The binder covers a helical surface of the ferritin-like metal-binding protein YciE from Flavobacterium, where exposed hydrophobic side chains lie among asparagines and acidic residues.

Target sequence: MLKYVRINMLFVLSLKSNKIRKLMKVTTKRLKATSPLSTDYSLHKLFMNQLREMIWSKRLFSKTIPKLIHNISSPNLIFIMNDHAAVTRNQIIRLQKALELNDVKGKGKKCVVIQALINKSKSTLEYTEQGPVRDAAIVANVQKIEHYSIAAITTLIEFGKVLRKDAIVDLLSKILIEEKQTDIVLSEAAYNTINFDAAIDENKFLASHYYRRKTH

Starting binder sequence: EDEDEDDEDDEDEEETEEQVAKHEAKYLKKFAYALANRLKLTPEERAKLMKQAAKKMAKYKRRAARFPASPLLYLRQYGQYATLYRLLSL

In silico complex, binder last:
């Protein structure tokens, strides 16, 4: 069985020249095509389907945020999550308008990845009690949702640029900034207070050893 | 400038529970304001708030060092203002 084929450099140069000419003809023919949207799975369809997944995901997350907030102890995190809930609702409105401008119904498309991440967030609430450890777990799970969104938005922006969807690209770029800012603030709140409180609450020996609380 | 009266009065004594609650409420008001207006703040307003946050960070770092028997409260207050400072720097 052939696992590797070694090709002589002169042979490769010969094939490369002929293959390049054939590829240029095929590419030129496709670029000259004036067909409207084809029935094939196109970059445009991929772009629109992933936008529909994004709006579905944000709708589900928006419905979940109140339950997460109810289970938070940190006032900083409550404010961050309330603000993000409002930002997310506004993102949904903007995305819905963008889909309508491209003759795509505003209906979402289920995203199994986000469903799983949200389910994991809810499941974590079953195994933690109210306090800083639960807050740390909520931040960790929400940041996974945020990083998934950041990755998805970044990819969609590049698709939109190729497809000349300038209005949607501008919208997505603003959403990307909002998501990145939320992620940074979540990390700072966790690093500066929540994770520290969670560790101290569980390891009073370590805290007592370093700072020695004098008993009276 | 004029907001530091509470801070200077507190430096020689550990904070009471009432003072802790008052100081946390003051922090939370600033944090909520900065969060809600992060896209609307002028550079001048942003710089003023960042300077205030940095001043509070320095205060609570000093208090954690001054009261080594009970440093965790002051380290937590330091962390709160560090989060505010970072938000304002975005």
């Amino acid at each position: 069985m052939l696992k590797y084929v070694r090709i002589n450099m002169l042979f490769v140069l010969s094939l490369k020249s002929n293959k390049i000419r054939k590829l240029m003809k095929v590419t030129t023919k496709r670029l000259k095509a004036t067909s409207p949207l084809s029935t094939d799975y196109s970059l445009h369809k991929l772009f629109m389907n992933q936008l529909r997944e994004m709006i579905w995901s944000k709708r589900l997350f928006s419905k979940t945020i109140p339950k997460l907030i109810h289970n938070i102890s940190s006032p900083n995190l409550i404010f961050i999550m309330n603000d993000h809930a409002a930002v997310t609702r506004n993102q949904i409105i903007r995305l819905q308008k963008a889909l309508e401008l491209n003759d795509v119904k505003g209906k979402g498309k289920k995203c199994v990845v986000i469903q799983a991440l949200i389910n994991k967030s809810k499941s974590t609430l079953e195994y933690t009690e109210q306090g800083p450890v639960r807050d740390a777990a909520i931040v960790a799970n929400v940041q996974k949702i945020e990083h998934y969104s950041i990755a998805a938005i970044t990819t969609l922006i590049e698709f939109g640029k190729v497809l000349r969807k300038d209005a949607i690209v501008d919208l997505l770029s603003k959403i990307l900034i909002e998501e990145k800012q939320t992620d940074i603030v979540l990390s700072e709140a966790a690093y500066n207070t929540i994770n520290f409180d969670a560790a101290i609450d569980e390891n009073k020996f370590l805290a007592s050893h370093y700072y020695r609380r004098k008993t009276h | 400038e004029d907001e530091d009266e509470d801070d200077e009065d507190d430096e020689d004594e550990e904070e009471t529970e009432e003072q802790v609650a008052k100081h946390e409420a003051k922090y939370l008001k600033k944090f909520a304001y900065a969060l809600a207006n992060r896209l609307k703040l002028t550079p001048e307003e942003r710089a003023k708030l960042m300077k205030q946050a940095a001043k509070k960070m320095a205060k609570y770092k000093r208090r954690a060092a001054r009261f080594p028997a009970s440093p965790l409260l002051y380290l937590r207050q330091y962390g709160q203002y560090a989060t505010l400072y970072r938000l304002l720097s975005l």

Initially, the binder's first helix lies across target Pro75, Asn76, Phe79, Ile80 and Asp83, while its third helix and tail follow the stretch from Gln181 to Ile200. All structures and changes in binding described here are predicted, not measured. Each variant carries two binder swaps and is compared with the parent sequence, the best design up to that point.

## Variant 1

Tyr27Phe/Arg86Asn underperforms the parent sequence in silico. In the parent, Tyr27 hydrogen-bonds to target Asn76, and Arg86 forms a salt bridge with target Glu188. Phenylalanine lacks the hydroxyl and asparagine the charge, so either loss may matter, but the variant cannot be placed reliably on the target.

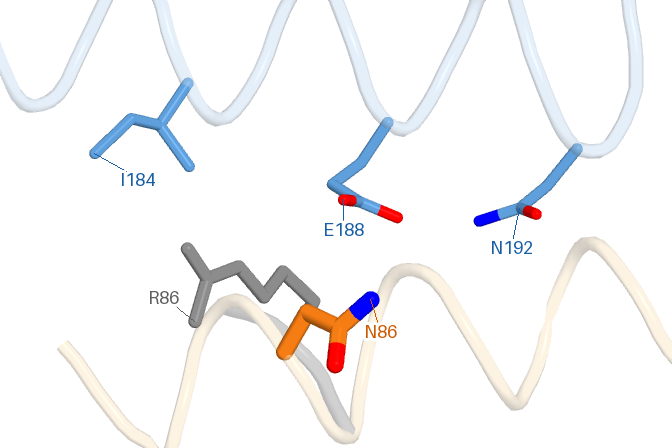
Binder swap Arg86Asn is shown with the old side chain in gray, the new one in orange, and target Ile184, Glu188 and Asn192 in blue. Dashes in these pictures mark polar contacts in a single prediction; the text goes by what most predictions agree on, which may be fewer bonds.

## Variant 2

Pro71Glu/Thr83Phe performs about level with the parent sequence in silico and is not kept. Neither residue at position 71 makes a lasting target contact. Phe83 gives up threonine's hydrogen bond to target Asn192 but reaches Asn76, Ile80 and Thr193. The binder shifts, losing contacts with target Gln181 and Ile184, so gains and losses may cancel.

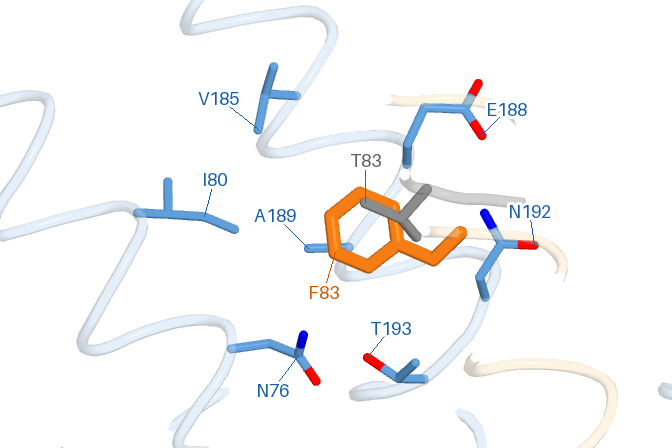
Thr83Phe is shown among target Asn76, Ile80, Glu188, Ala189, Asn192 and Thr193.

## Variant 3

Leu73Phe/Gln80Asn outperforms the starting design in silico and becomes the parent sequence. Position 73 has no stable target contact before or after. Gln80 only grazes target Asn76 and Thr193, whereas Asn80, one methylene shorter, hydrogen-bonds to Asn76. A better-placed amide is a plausible explanation, although the two swaps are not separated.

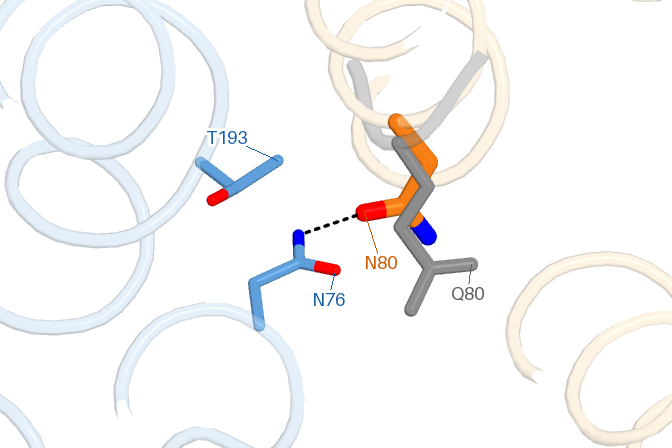
Gln80Asn appears beside target Asn76 and Thr193.

## Variant 4

Leu75Ile/Thr83Asn underperforms by a wide margin in silico. Ile75 rests on target Phe196, as leucine does. Asn83 keeps the hydrogen bond to target Asn192 and packs against it, but loses threonine's contacts with Glu188 and Ala189. These modest changes do not readily explain so large a drop.

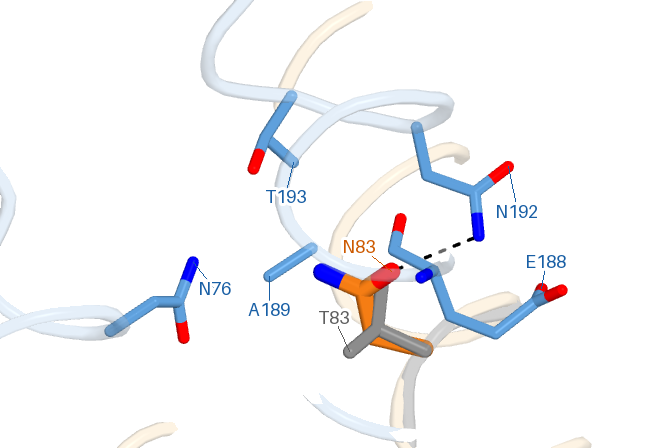
Thr83Asn is drawn with target Glu188, Ala189 and Asn192.

## Variant 5

With Arg38Tyr/Asn80His, the binder strongly underperforms in silico. No dependable binding arrangement emerges. Neutral tyrosine cannot reproduce the salt bridge from Arg38 to target Asp83, and the histidine ring may not fit where Asn80 hydrogen-bonds to target Asn76.

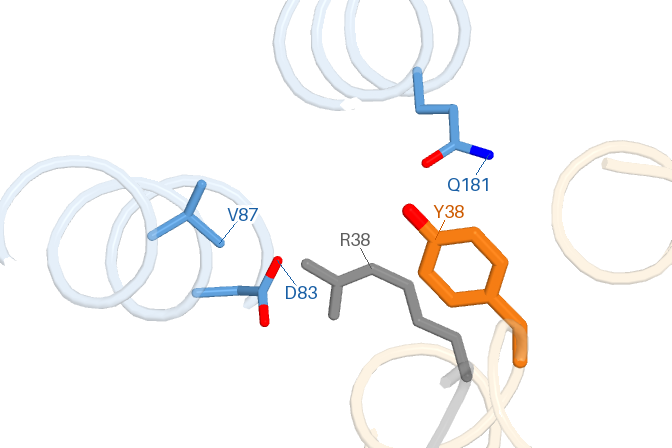
Arg38Tyr is shown near target Asp83, Val87 and Gln181.

## Variant 6

Asn80Phe/Arg86Tyr greatly underperforms the parent sequence in silico, and its placement is uncertain. The phenylalanine side chain cannot hydrogen-bond to target Asn76. Tyrosine replaces a flexible, positive side chain lying against target Ile184 and Glu188, and may suit that acidic spot less well.

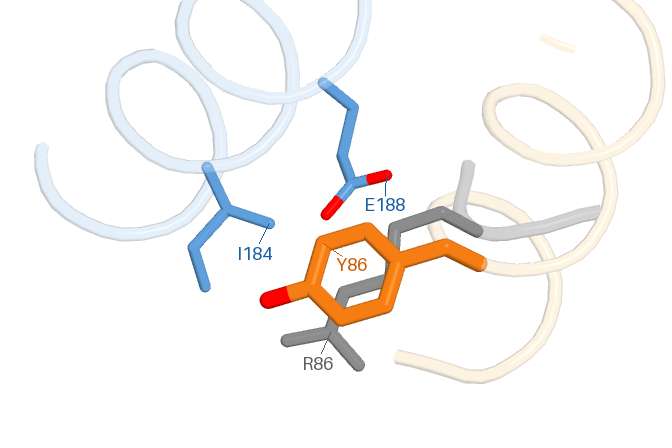
Arg86Tyr is overlaid on the earlier design's pose beside target Ile184 and Glu188.

## Variant 7

Tyr27Trp/Leu72Asn outperforms the parent sequence in silico, and both swaps are carried forward. Tyr27 had hydrogen-bonded to target Asn76 and Leu72 had touched target Ile200, yet neither replacement holds a persistent contact.

Instead, the binder shifts. Its Ala36 now meets target Asn82 and forms a backbone hydrogen bond to Arg89, and its Arg38 adds packing against target Asp83. Binder Phe31 leaves target Asn76 and Ile80, and binder Ala32 leaves Phe79. The gain may come from this reseating, which cannot be assigned to either swap alone.

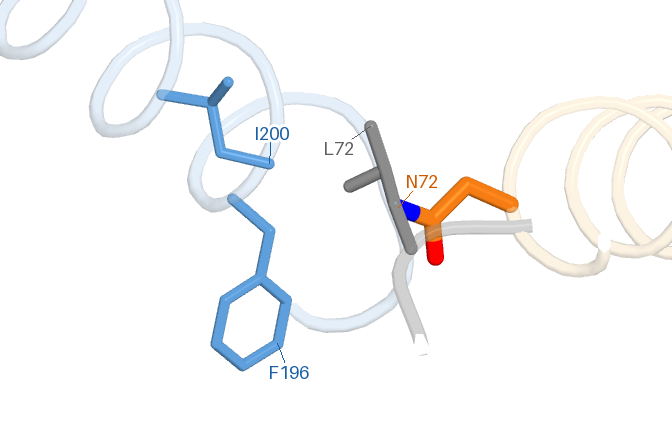
Leu72Asn appears with target Phe196 and Ile200.

## Variant 8

Trp27Tyr/Asn80Gln, which restores two starting residues, underperforms sharply in silico. The binder sits differently, and Tyr27 regains its hydrogen bond to target Asn76. In the parent, Asn80 lies against target Pro75 and hydrogen-bonds to the backbone of Asn76, while Gln80 touches target Thr193 instead. Recovering one hydrogen bond apparently does not make up for the other changes.

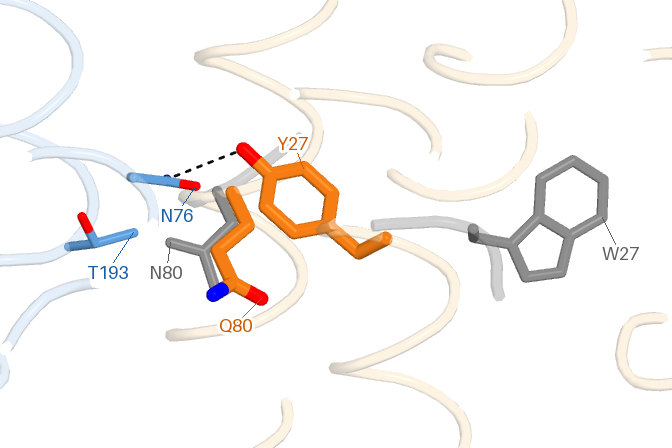
Asn80Gln and Trp27Tyr are shown near target Asn76 and Thr193, with the old binder laid onto the new pose.

## Variant 9

Phe73Leu/Asn80Met heavily underperforms in silico and yields no trustworthy model of the complex. Methionine has no amide to bond with the backbone of target Asn76, which suggests a cause. Binder Phe73 makes no steady contact in the parent, but an indirect contribution remains possible.

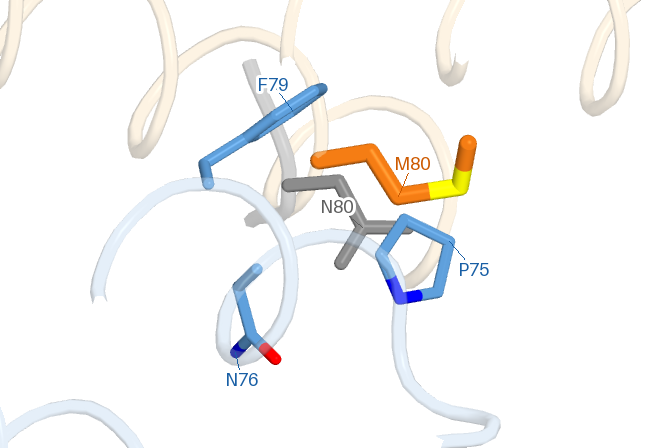
Asn80Met is superimposed on the earlier design's pose, with target Pro75, Asn76 and Phe79.

## Variant 10

The pair Phe31Ile/Asn80His underperforms severely in silico, leaving the binding geometry unresolved. Isoleucine removes the aromatic ring that meets target Phe79, and its branched side chain is less favorable in a helix. Histidine can donate a hydrogen bond, but may not reach the backbone of target Asn76 at the angle asparagine does.

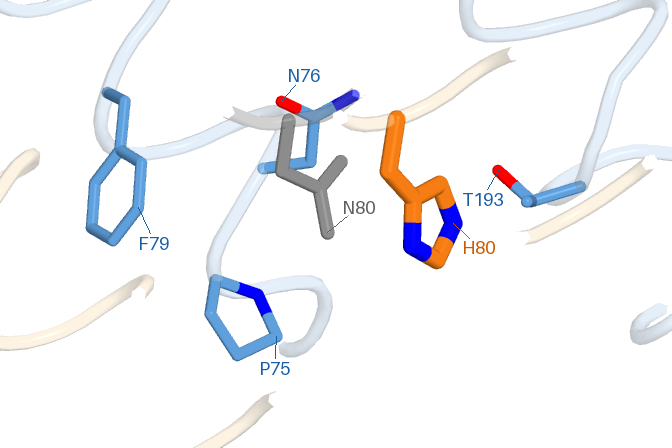
Asn80His is drawn with target Pro75, Asn76, Phe79 and Thr193.

## Variant 11

Arg76Met/Leu87Met underperforms the parent sequence by a large margin in silico. The variant has no well-defined position on the target. Methionine cannot keep the salt bridge from Arg76 to target Asp197. At position 87 it preserves hydrophobicity, but may fit target Phe79, Ile80 and Asp83 less snugly than leucine.

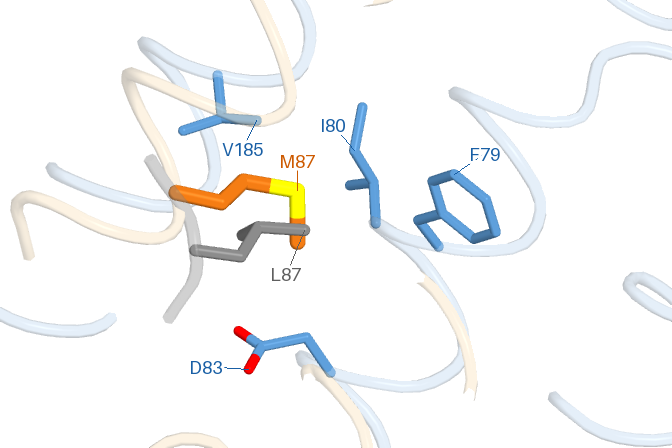
Leu87Met appears among target Phe79, Ile80, Asp83 and Val185.

## Variant 12

A binder carrying Phe31Trp/Arg38Asn greatly underperforms in silico and cannot be positioned with confidence. Tryptophan may be too bulky where Phe31 touches target Phe79. Asparagine lacks both the reach and the charge that let Arg38 pair with target Asp83.

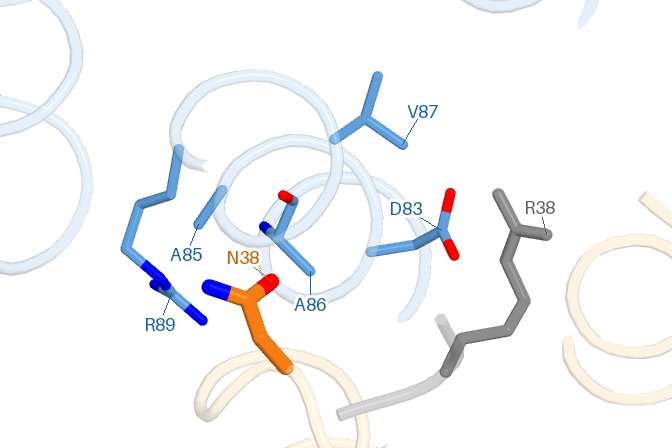
Arg38Asn is laid onto the earlier design's pose near target Asp83, Ala86, Val87 and Arg89.

## Variant 13

Leu35Ile/Thr83Phe strongly underperforms in silico, with no reliable bound structure. In the parent, Leu35 contacts target Phe79 and Asp83, and Thr83 now sits against target Asn76 and Ile80. Phe83 is tolerated in variant 2, so the shifted binder may have less room for the ring, or isoleucine's branching may disturb the fit at position 35.

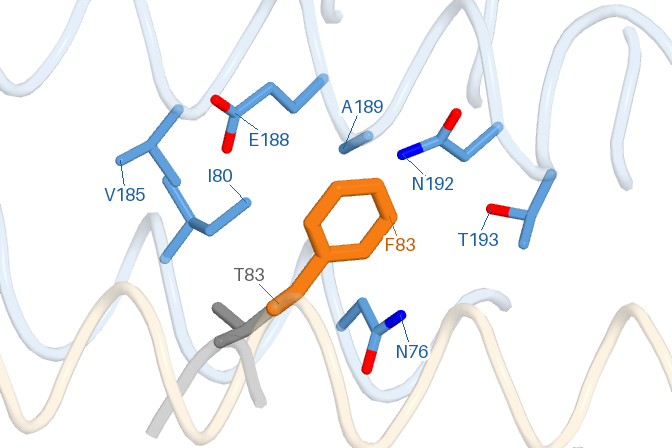
Thr83Phe is shown with target Asn76, Ile80, Val185, Glu188 and Asn192.

## Variant 14

With Asn80Lys/Leu87Ala, the design again underperforms heavily in silico, and its orientation is unclear. Lysine is probably too long to copy asparagine's bond to the backbone of target Asn76. Alanine removes most of the side chain that covers target Phe79 and Ile80.

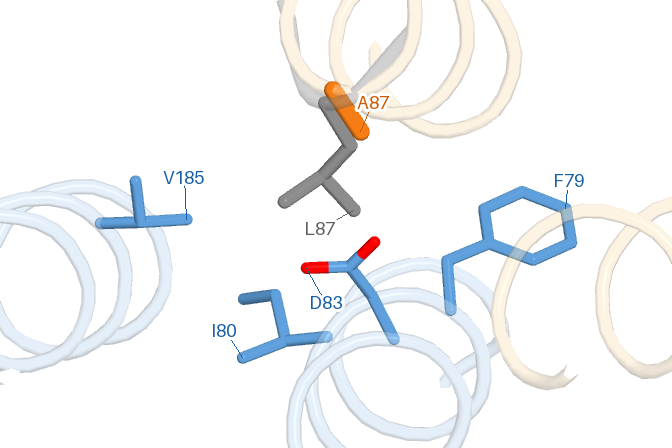
Leu87Ala is overlaid on the earlier design's pose beside target Phe79, Ile80, Asp83 and Val185.

## Variant 15

Leu35Tyr/Arg76Gln underperforms sharply in silico and settles into no convincing arrangement. Tyrosine may crowd target Phe79 and Asp83, where leucine fits. Glutamine remains polar but lacks the charge for a salt bridge with target Asp197.

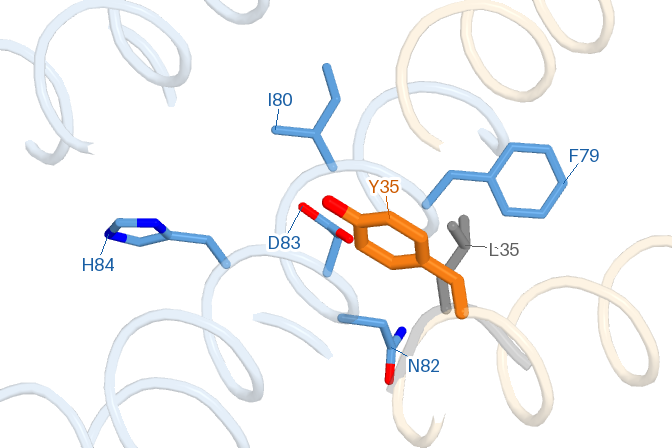
Leu35Tyr is superimposed on the earlier design's pose, with target Phe79, Asn82 and Asp83.

## Variant 16

Asn80Arg/Thr83Phe severely underperforms the parent sequence in silico, and its contacts cannot be assigned reliably. Both swaps put large side chains where small ones nestle against target Pro75, Asn76 and Ile80. Crowding and loss of the backbone hydrogen bond are plausible causes.

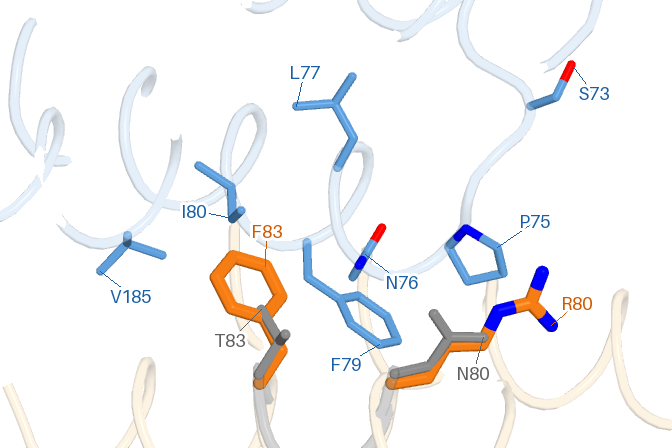
Thr83Phe and Asn80Arg are laid onto the earlier design's pose near target Pro75, Asn76, Phe79 and Ile80.

## The best design

Variant 7 is the best overall, differing from the start by Tyr27Trp/Leu72Asn/Leu73Phe/Gln80Asn. It far outperforms the starting design in silico, although its interface is predicted with only moderate confidence.

Final binder sequence: EDEDEDDEDDEDEEETEEQVAKHEAKWLKKFAYALANRLKLTPEERAKLMKQAAKKMAKYKRRAARFPASPNFYLRQYGNYATLYRLLSL

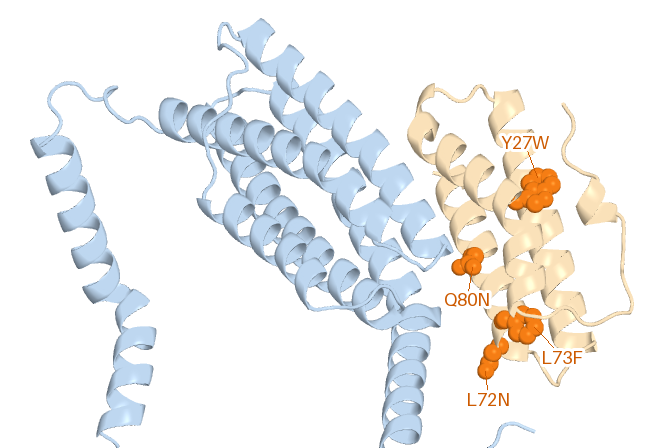
The final complex shows the target in pale blue and the binder in pale orange, with side chains that differ from the start as orange spheres.

## What the predictions favor

The predictions favor hydrophobic cover for target Phe79, supplied by binder Leu28, Phe31, Leu35, Leu84 and Leu87. Around this core, they favor long, positive side chains: binder Arg38, Arg76 and Arg86 pair with target Asp83, Asp197 and Glu188, respectively. Binder Ala36 and Leu39 extend the interface to target Asn82, Arg89 and Asn90.

Near target Asn76, compact polar residues appear to fit best, with binder Asn80 bonding to the target backbone and Thr83 packed alongside. Every variant that replaces Asn80, whether with glutamine, histidine, phenylalanine, methionine, lysine or arginine, strongly underperforms in silico. Binder Trp27, Asn72 and Phe73 hold no steady contacts, so any benefit from them is probably indirect.

Because all swaps come in pairs, these preferences are inferences. Within that limit, the predictions argue against enlarging binder position 80, neutralizing the interface arginines, or reshaping the side chains around target Phe79, even with similar hydrophobic residues.